Designing a minibinder against a single-stranded DNA-binding protein

The target was a single-stranded DNA-binding protein from Bacteroidota.

Target sequence: MLKAQIIGHIGNDAFVHTNEAGSVANFSVAHSERWKDSKGVQKERTTWVSCSLFDKENVYPYLKKGQQVYVEGFPGAKQYKDREDKLIPQMTIRVNSIQLLGGAKSSGAGNDQETTAGATGAAAGNDVTDDLPF

Starting binder sequence: NLEREVERMLNRMFDKLFEIAKRGDAEAVARAAERYKEEFRRRFEDRLDDDALIMYLNIFDLNVDRILEYARRRQ

Folding the sequences together gives this model.
């Protein structure tokens, strides 16, 4: 068995292509790590993974920039040269299971100054693999 | 806008490649995909920043891999 897992945020609205044999959505996911170095300086590292999600058209409308996701699937790699002839690796995942994490904002009554990114999505965060907010 | 233009070209290319793939000729798909990738790069490489260009080339390659799989199963 070979698989990879990532929790992160979608970096671009998914590109969707559909034809008579099926559909695909392509989107990137960013995973950020933060730590302090030996001098107490805050450091951050972001890792990008390119995802392909096949034949899950009911999920595609929710794959928007900023959406937090858990993604699991078959890993791969591609590489491309930039204009300076430097090789740029692209980590990939062919998605087998995806969960939308985080929530829509709460109603405005919970925070006097209006809340954004509330906890409502947590109610849809059951532990069912391929669970979708339907 | 530029993003919509890119997406329209990619969709058109995938549709054409898929028509070839329905005939079961994976080598023809691969040859056409190479030509289309070069055409895409020529049209957009000076109009997209490097990160966006690489992202779209990666999307292209990942979809071509799927189209090749489809063609091979129909051989």
């Amino acid at each position: 068995m070979l698989k990879a897992q990532i929790i992160g945020h979608i970096g671009n609205d998914a590109f969707v292509h559909t034809n008579e044999a099926g559909s695909v959505a392509n989107f990137s996911v960013a995973h950020s790590e933060r730590w302090k170095d030996s001098k107490g300086v805050q450091k951050e590292r972001t890792t990008w993974v390119s995802c392909s999600l096949f034949d899950k058209e009911n999920v595609y409308p929710y794959l928007k920039k900023g959406q937090q996701v858990y993604v699991e699937g078959f890993p791969g790699a591609k590489q491309y040269k930039d204009r300076e002839d430097k090789l740029i690796p692209q980590m990939t995942i062919r998605v087998n299971s995806i969960q939308l994490l985080g929530g829509a904002k709460s109603s405005g009554a919970g925070n006097d100054q209006e809340t954004t990114a509330g906890a409502t999505g947590a109610a849809a965060g059951n532990d069912v693999t391929d669970d979708l907010p339907f | 806008n530029l993003e919509r233009e890119v997406e329209r070209m990619l969709n058109r290319m995938f549709d054409k490649l898929f028509e070839i793939a329905k005939r079961g000729d994976a080598e023809a798909v691969a040859r056409a995909a190479e030509r289309y990738k070069e055409e895409f790069r020529r049209r957009f490489e000076d109009r997209l920043d490097d990160d966006a260009l690489i992202m779209y080339l990666n999307i292209f390659d990942l979809n071509v891999d799927r189209i090749l799989e489809y063609a091979r199963r129909r051989q």

All structures and binding outcomes described here were predicted by computation, and none was measured in an assay.

The first variant carried p.Glu7Gln, in helix 1 of the binder, and its predicted hold on the target was looser. Glutamine lay against target Phe15, as glutamate had, but binder Asn11 lost its contact with that ring and binder Tyr70 left target Ala21. Because the swap removed a negative charge with little change in size, the charge may have mattered here. The starting design was kept.

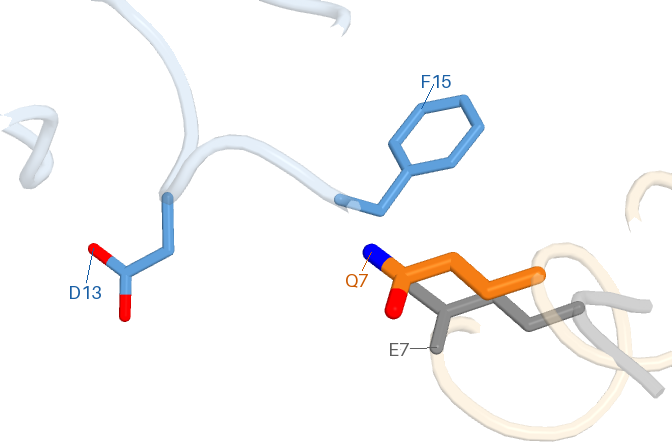
The p.Glu7Gln swap, with the old side chain in gray, the new one in orange, and target Asp13 and Phe15 in blue. Dashes in these pictures mark polar contacts in a single prediction; some don't hold up in repeat predictions, and the text doesn't count them.

With p.Asp50Gln and p.Tyr70Val, both in helix 3, the modelled grip on the target loosened. Binder Asp50 had formed a salt bridge with Arg83 in a target loop, whereas the neutral glutamine rested against target Asp82. Further along the helix, the small valine only grazed target Ala21, which tyrosine had reached readily. Either loss could have contributed, and neither swap was retained.

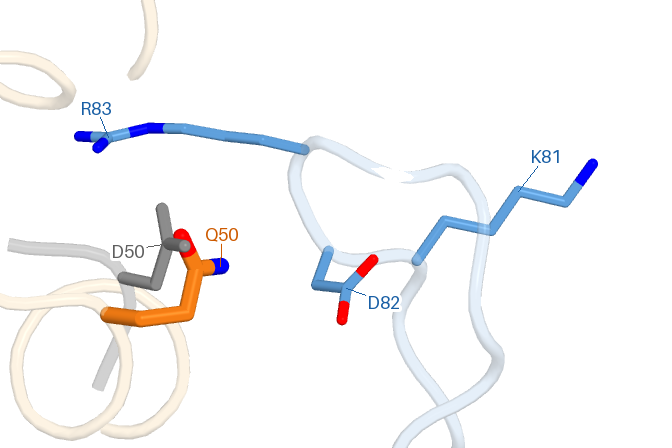
The p.Asp50Gln swap beside target Lys81, Asp82 and Arg83.

The binder bearing p.Ile59Asn was predicted to fall far short of the best design so far. Binder Ile59, in helix 3, had lain against the target strand residues Phe15 and Asn26, and asparagine kept only the Asn26 contact. A polar amide was probably a poor substitute for hydrocarbon beside the aromatic ring, and new contacts by binder Asn58 and Leu62 did not compensate.

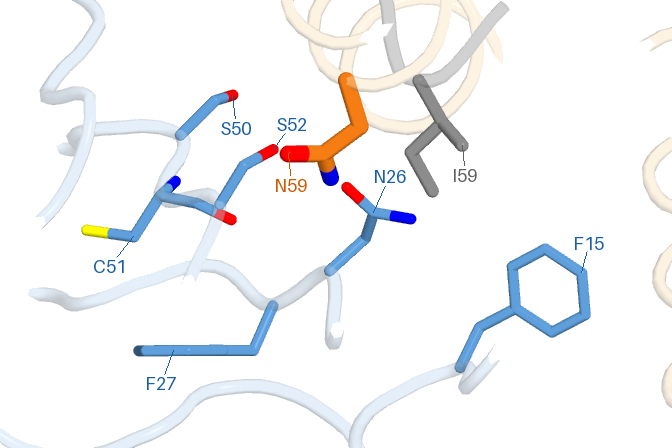
The p.Ile59Asn swap among target Phe15, Asn26, Phe27, Ser50, Cys51 and Ser52.

The helix 3 swap p.Arg66Ser greatly weakened predicted binding. Arginine had leaned on target Phe54 and paired its charge with target Asp55. Serine instead touched target Val24 and hydrogen-bonded to target Asn26. The whole binder shifted, breaking the hydrogen bond from its Asp15 to target His17 and the salt bridge from its Lys22 to target Glu20. A side chain large enough to reach Phe54 may therefore have helped to seat the binder.

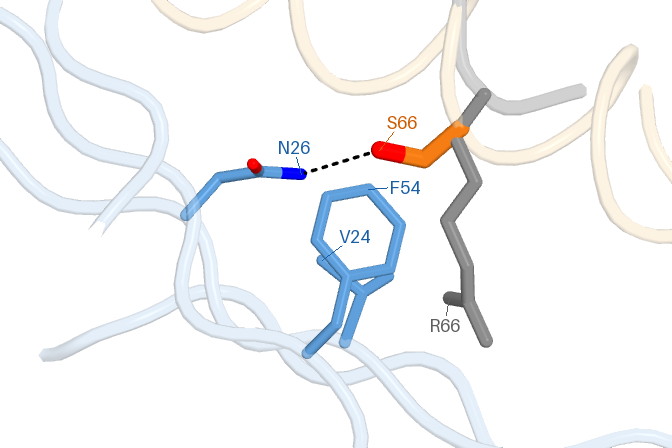
The p.Arg66Ser swap with target Val24, Asn26 and Phe54, the old binder superimposed on the new pose.

The next variant combined p.Leu10Ala in helix 1 with p.Leu57Ile in helix 3, and its computed hold was far looser. Binder Leu10 had touched target Phe15, but alanine found no lasting partner, and binder Asn11 and Phe14 also left that ring. Ile57 still met target Tyr80, although binder Asn58 lost its hydrogen bond there. Uncovering Phe15 was a plausible cause, but this variant could not separate the two swaps.

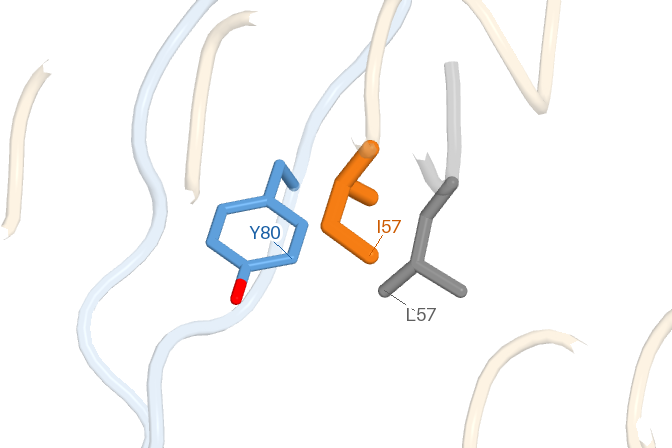
The p.Leu57Ile swap beside target Tyr80.

The predicted grip of the p.Leu62Ile variant neither tightened nor loosened. This helix 3 residue exchanged its contact with target Thr92 for one with target Ser52, and its neighbour Asn63 lost a hydrogen bond to target Asn26. The site apparently accepted a hydrophobic side chain of the same size with different branching. With no advantage from the swap, Leu62 stayed.

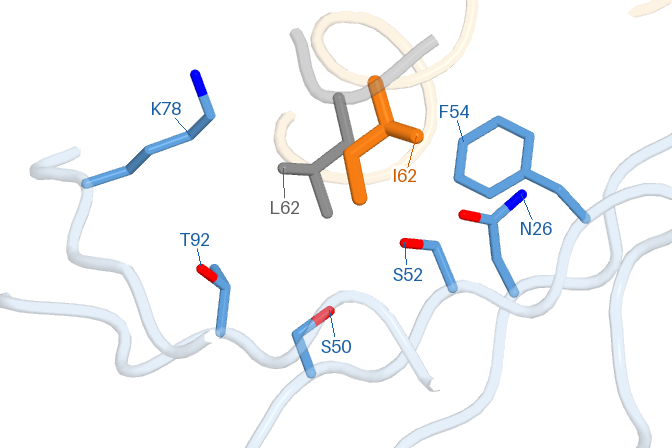
The p.Leu62Ile swap among target Asn26, Ser50, Ser52, Phe54, Lys78 and Thr92.

The binder bearing p.Ile54Arg and p.Glu69Asp, both in helix 3, greatly underperformed the best design so far in the predictions. Binder Ile54 had nestled among target Tyr80, Ile88 and Gln90. Arginine met only Tyr80, and although it added a hydrogen bond there, binder Leu57 and Asn58 lost their contacts with that residue. At position 69, the shorter aspartate no longer formed glutamate's salt bridge to target Arg94. Both swaps disturbed the interface, so neither could be singled out.

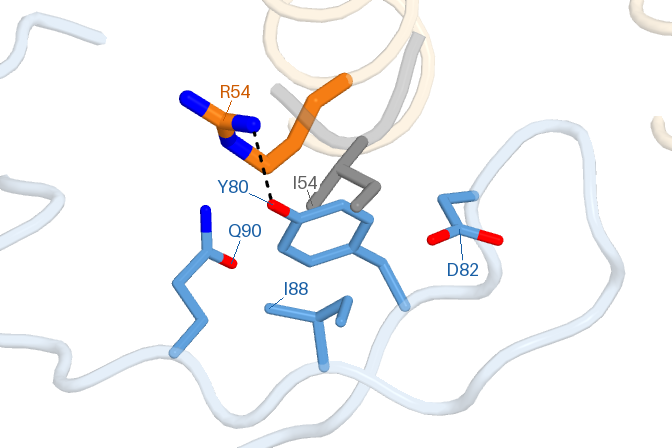
The p.Ile54Arg swap with target Tyr80, Asp82, Ile88 and Gln90.

The helix 3 swap p.Met55Asp had essentially no effect on predicted binding. Methionine had only brushed target Asn12, and aspartate only brushed target Gln90, which suggested that little depended on this side chain. Elsewhere, contacts gained with target Asp82 and Arg83 may have offset those lost with target Phe15 and Tyr80. Met55 was kept.

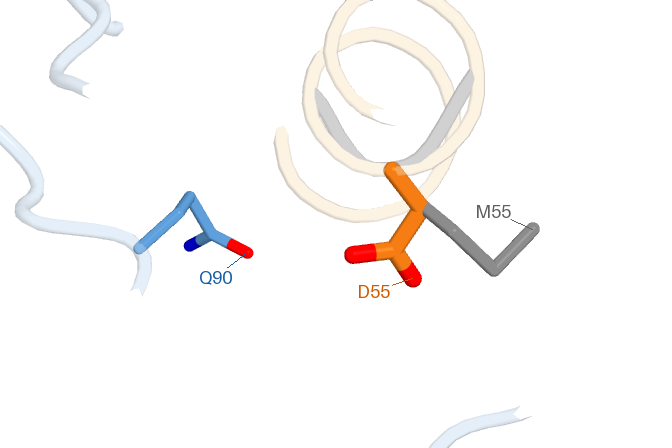
The p.Met55Asp swap near target Gln90, the old binder superimposed on the new pose.

Another variant carried p.Ile59Leu, and its modelled hold was looser. Leucine stayed against target Asn26 and reached target Phe27 and Ser50, but it gave up isoleucine's contact with target Phe15. Asparagine had lost the same contact at greater cost. Together, the two results suggested that hydrophobic character helped here, and that the beta-branched shape of isoleucine directed it toward the ring.

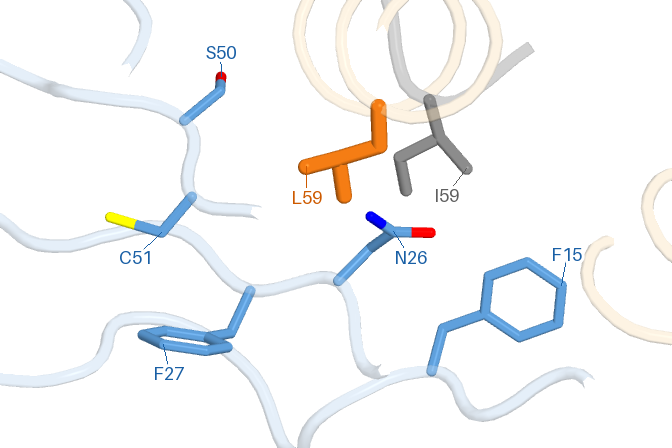
The p.Ile59Leu swap among target Phe15, Asn26, Phe27, Ser50 and Cys51.

With p.Leu10Ile and p.Asp61Met, the predicted grip loosened sharply. Binder Leu10 had rested on target Phe15, while Asp61, in helix 3, had lain against target Tyr80 and hydrogen-bonded to it. The variant could not be placed reliably on the target, so there were no new contacts to interpret. Methionine is a much poorer hydrogen-bond acceptor than aspartate, but the share of each swap remained unknown.

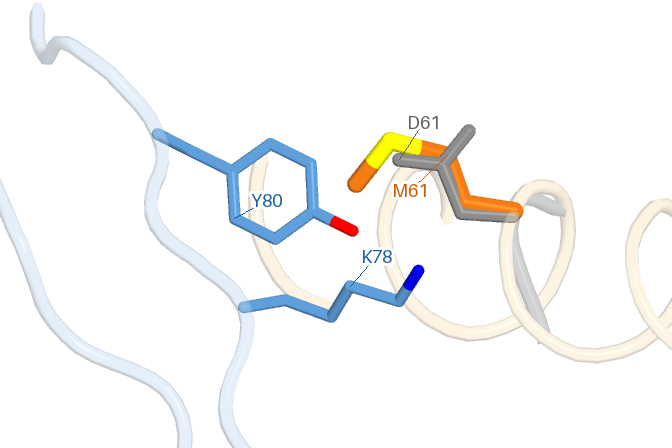
The p.Asp61Met swap with target Lys78 and Tyr80, the variant superimposed on the earlier design's pose.

The binder bearing p.Asp15Glu, in helix 1, was computed to perform far below the best design so far. Aspartate had hydrogen-bonded to target His17, whereas glutamate made no persistent contact. Binder Asn11 took up a hydrogen bond to His17 but left target Phe15. Since the charge was unchanged, the extra methylene group probably carried the carboxylate out of position.

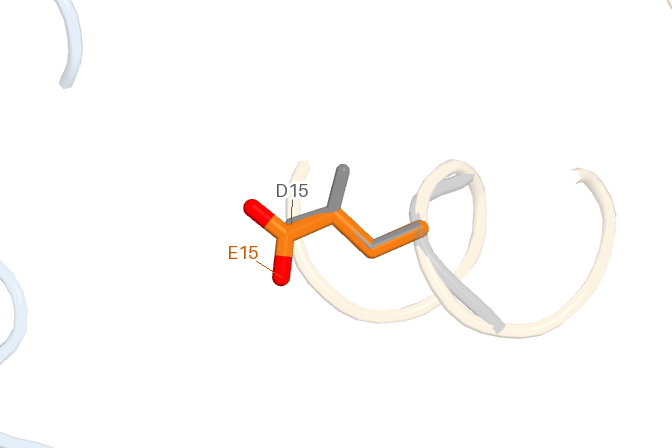
The p.Asp15Glu swap, the old binder superimposed on the new pose, with no target residue near enough to be drawn.

Together, p.Glu7Leu and p.Tyr70His greatly weakened modelled binding. Binder residue 7 still touched target Phe15 and residue 70 still touched target Ala21, so the contacts did not explain the result. As with glutamine, position 7 had lost its negative charge, although the second swap prevented a firm conclusion.

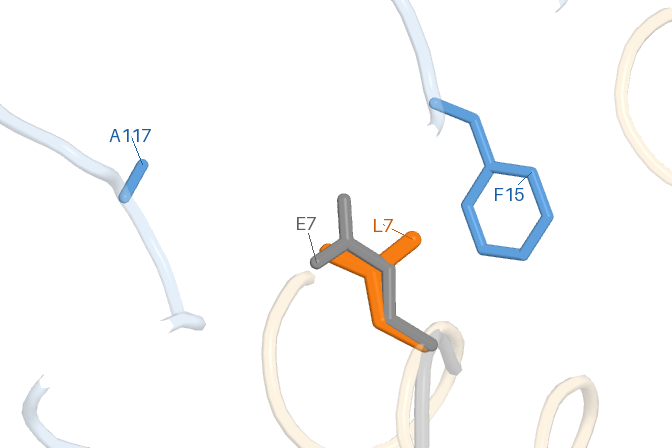
The p.Glu7Leu swap with target Phe15 and Ala117, the old binder superimposed on the new pose.

The next variant paired p.Lys37His in helix 2 with p.Ile54Leu in helix 3, and its predicted hold was much looser. Lysine had only skimmed target Tyr80, and histidine had no stable partner. Leu54 kept the Tyr80 contact but lost target Ile88 and Gln90, while binder Asp61 lost its hydrogen bond to Tyr80. Arginine at position 54 had also lost Ile88 and Gln90, hinting that isoleucine's shape suited this patch, though neither replacement was tested alone.

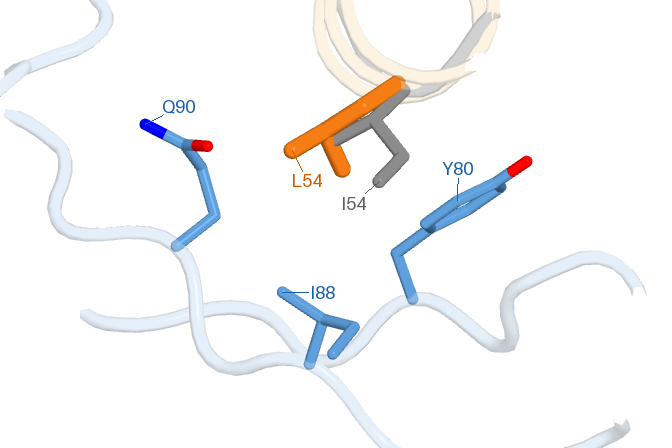
The p.Ile54Leu swap with target Tyr80, Ile88 and Gln90, the old binder superimposed on the new pose.

The computed grip of the p.Glu7Asp variant tightened. Aspartate touched target Phe15 as glutamate had, and the differences lay elsewhere. Binder Phe18 gained contact with target His17, and binder Asp61 and Leu62 with target Lys78, while the salt bridges from binder Arg66 to target Asp55 and from binder Glu69 to target Arg94 were lost. Unlike glutamine and leucine, aspartate preserved the charge, and its shorter side chain may have let the helices settle differently. This variant replaced the starting design as the best design so far.

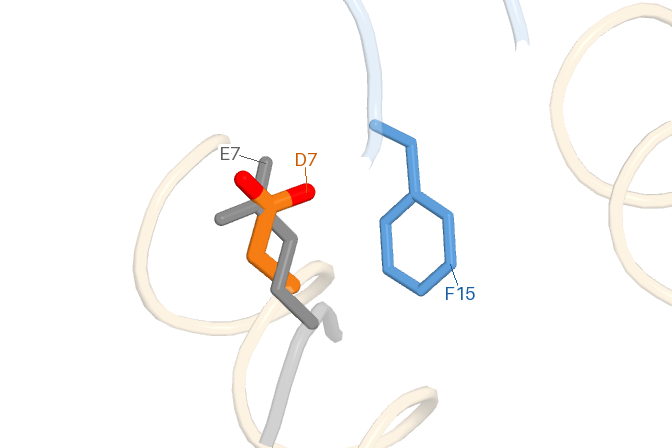
The p.Glu7Asp swap beside target Phe15.

The binder bearing p.Leu62Met, built on the Asp7 design, was predicted to underperform it. Leucine had rested against target Lys78, whereas methionine made only glancing contacts with target Asn26, Ser52, Lys78 and Thr92. Given that isoleucine had been tolerated, this site seemed to prefer a compact, branched side chain to a long, flexible one.

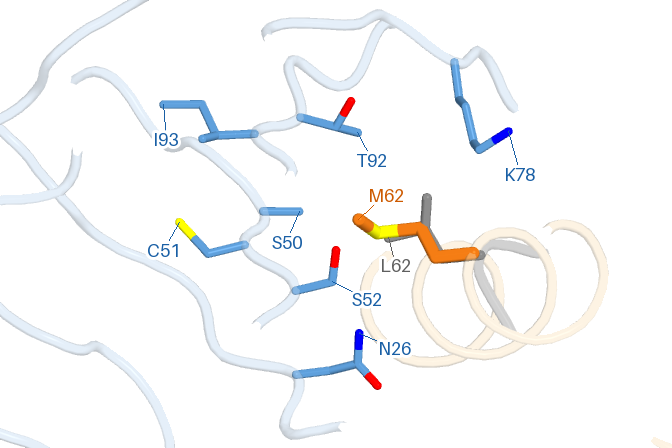
The p.Leu62Met swap among target Asn26, Ser50, Cys51, Ser52, Lys78, Thr92 and Ile93.

The swap p.Arg66His left computed binding about the same. In the Asp7 design, binder Arg66 hydrogen-bonded to target His17 and lay against target Val24 and Phe54. Histidine kept only the Phe54 contact. Binder Phe18 also left His17, but binder Glu69 regained its salt bridge to target Arg94. The contrast with serine suggested that reaching Phe54 mattered more than a full positive charge. Arg66 was retained.

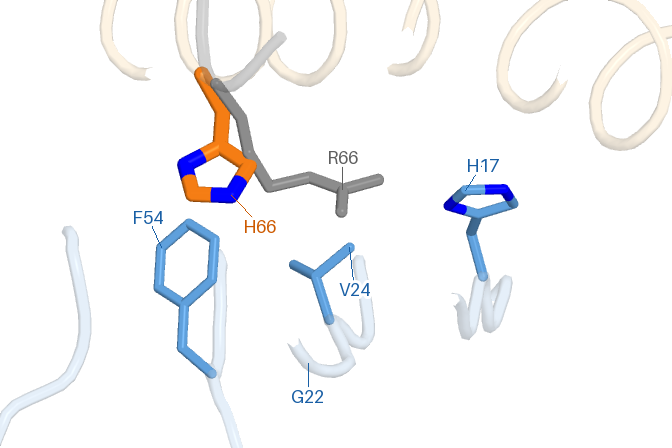
The p.Arg66His swap with target His17, Gly22, Val24 and Phe54.

The next variant added p.Leu10Ala alone to the Asp7 design, and its modelled hold was far looser. This time alanine still touched target Phe15, but binder Asp15 and Phe18 lost their contacts with target His17, and binder Leu62 left target Lys78. New hydrogen bonds elsewhere did not make up the difference. The bulk of leucine probably both covered Phe15 and kept helix 1 aligned with His17.

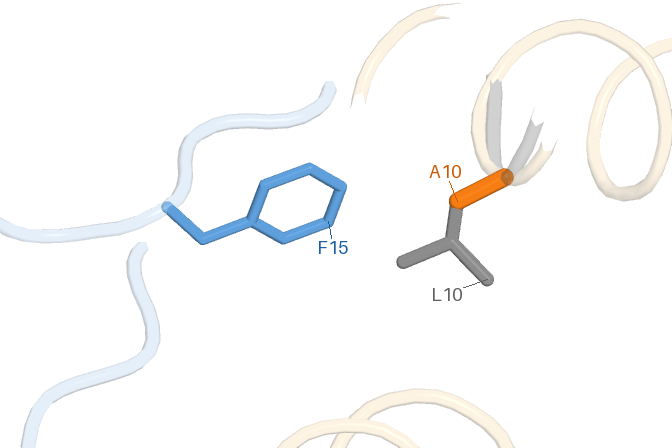
The p.Leu10Ala swap beside target Phe15, the old binder superimposed on the new pose.

With p.Asn11His in helix 1 and p.Asn58Thr in helix 3, the predicted grip tightened. His11 kept asparagine's contacts with target Phe15 and His17 and added a hydrogen bond to the backbone of target Val16. Binder Asn58 had hydrogen-bonded to target Ser50 and Tyr80. Threonine lost the Ser50 bond but stayed against Tyr80, which now hydrogen-bonded to the binder backbone at residues 57 and 58. Binder Leu62 moved from target Lys78 to Thr92, and binder Glu69 paired again with target Arg94. Bonds to backbone atoms may have fixed the helices more firmly, though neither swap could be credited alone. Both joined Asp7 in the best design so far.

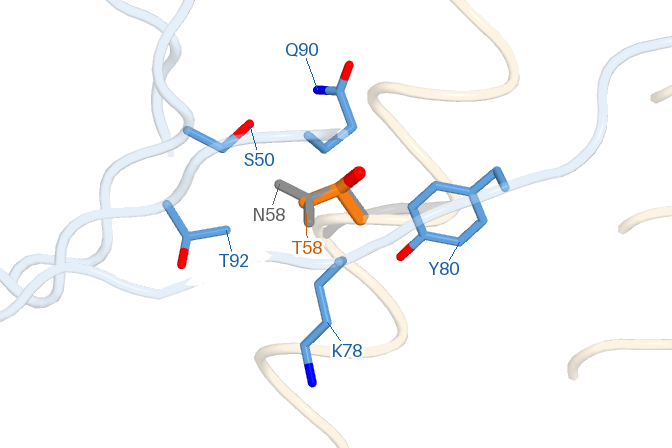
The p.Asn58Thr swap among target Ser50, Lys78, Tyr80, Gln90 and Thr92.

The binder bearing p.Thr58Asn and p.Arg66Phe underperformed the best design so far in the predictions. Asn58 recovered its hydrogen bonds to target Ser50 and Tyr80 in place of the backbone bond. Phe66 met target Phe54 but lost arginine's contact with target Val24 and its hydrogen bond to target His17, which binder Phe18 also left. Histidine at position 66 had incurred similar losses without penalty, hinting that Thr58 was useful, but phenylalanine could have carried a cost of its own. Neither swap was kept.

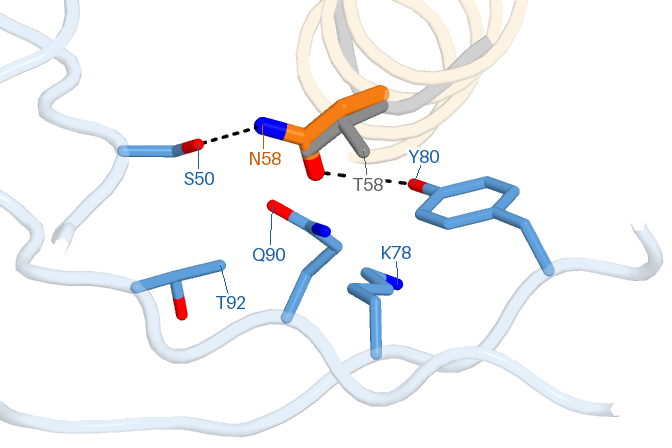
The p.Thr58Asn swap among target Ser50, Lys78, Tyr80, Gln90 and Thr92.

The best design overall thus carried p.Glu7Asp, p.Asn11His and p.Asn58Thr. It was predicted to bind better than the starting design, and its interface was modelled with confidence.

Final binder sequence: NLEREVDRMLHRMFDKLFEIAKRGDAEAVARAAERYKEEFRRRFEDRLDDDALIMYLTIFDLNVDRILEYARRRQ

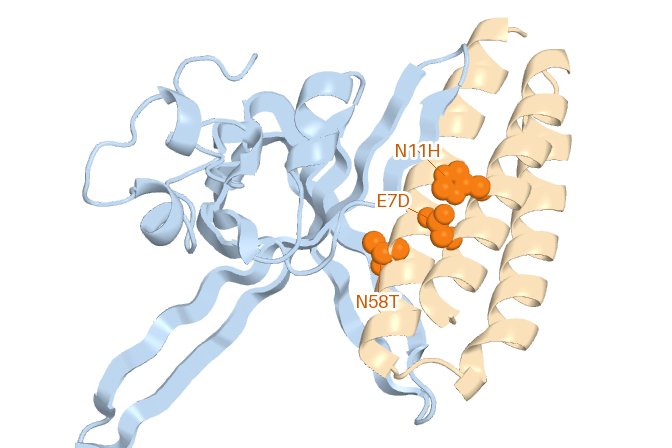
The whole final complex, with the target in pale blue, the binder in pale orange, and the side chains that differ from the start as orange spheres.

The predictions favored a binder that covered two patches on the target's strands. At target Phe15 and His17, they favored hydrophobic bulk from binder Leu10 and Ile59, accompanied by the rings of Phe14 and Phe18, with short acidic side chains at positions 7 and 15. At target Tyr80, the preferred design used binder Ile54 and Leu57 for hydrophobic contact and Asp61 for a hydrogen bond. Histidine at binder position 11 and threonine at 58, one at each patch, were favored as a pair. Position 62 suited a branched hydrophobic residue, and position 66 suited arginine or histidine, both polar and large enough to reach target Phe54. Salt bridges from binder Lys22, Asp50, Asp65 and Glu69 to target Glu20, Arg83, Lys78 and Arg94, respectively, surrounded these contacts, although none was tested in isolation.

The predictions argued against shrinking binder residue 10 or 66 to a very small side chain, lengthening Asp15, removing the charge at position 7, placing methionine at 62, or replacing Ile59 with even its isomer leucine. Less certainly, they also argued against altering Ile54 or Asp61. On this target, the length and branching of a side chain often mattered as much to predicted binding as its chemical class.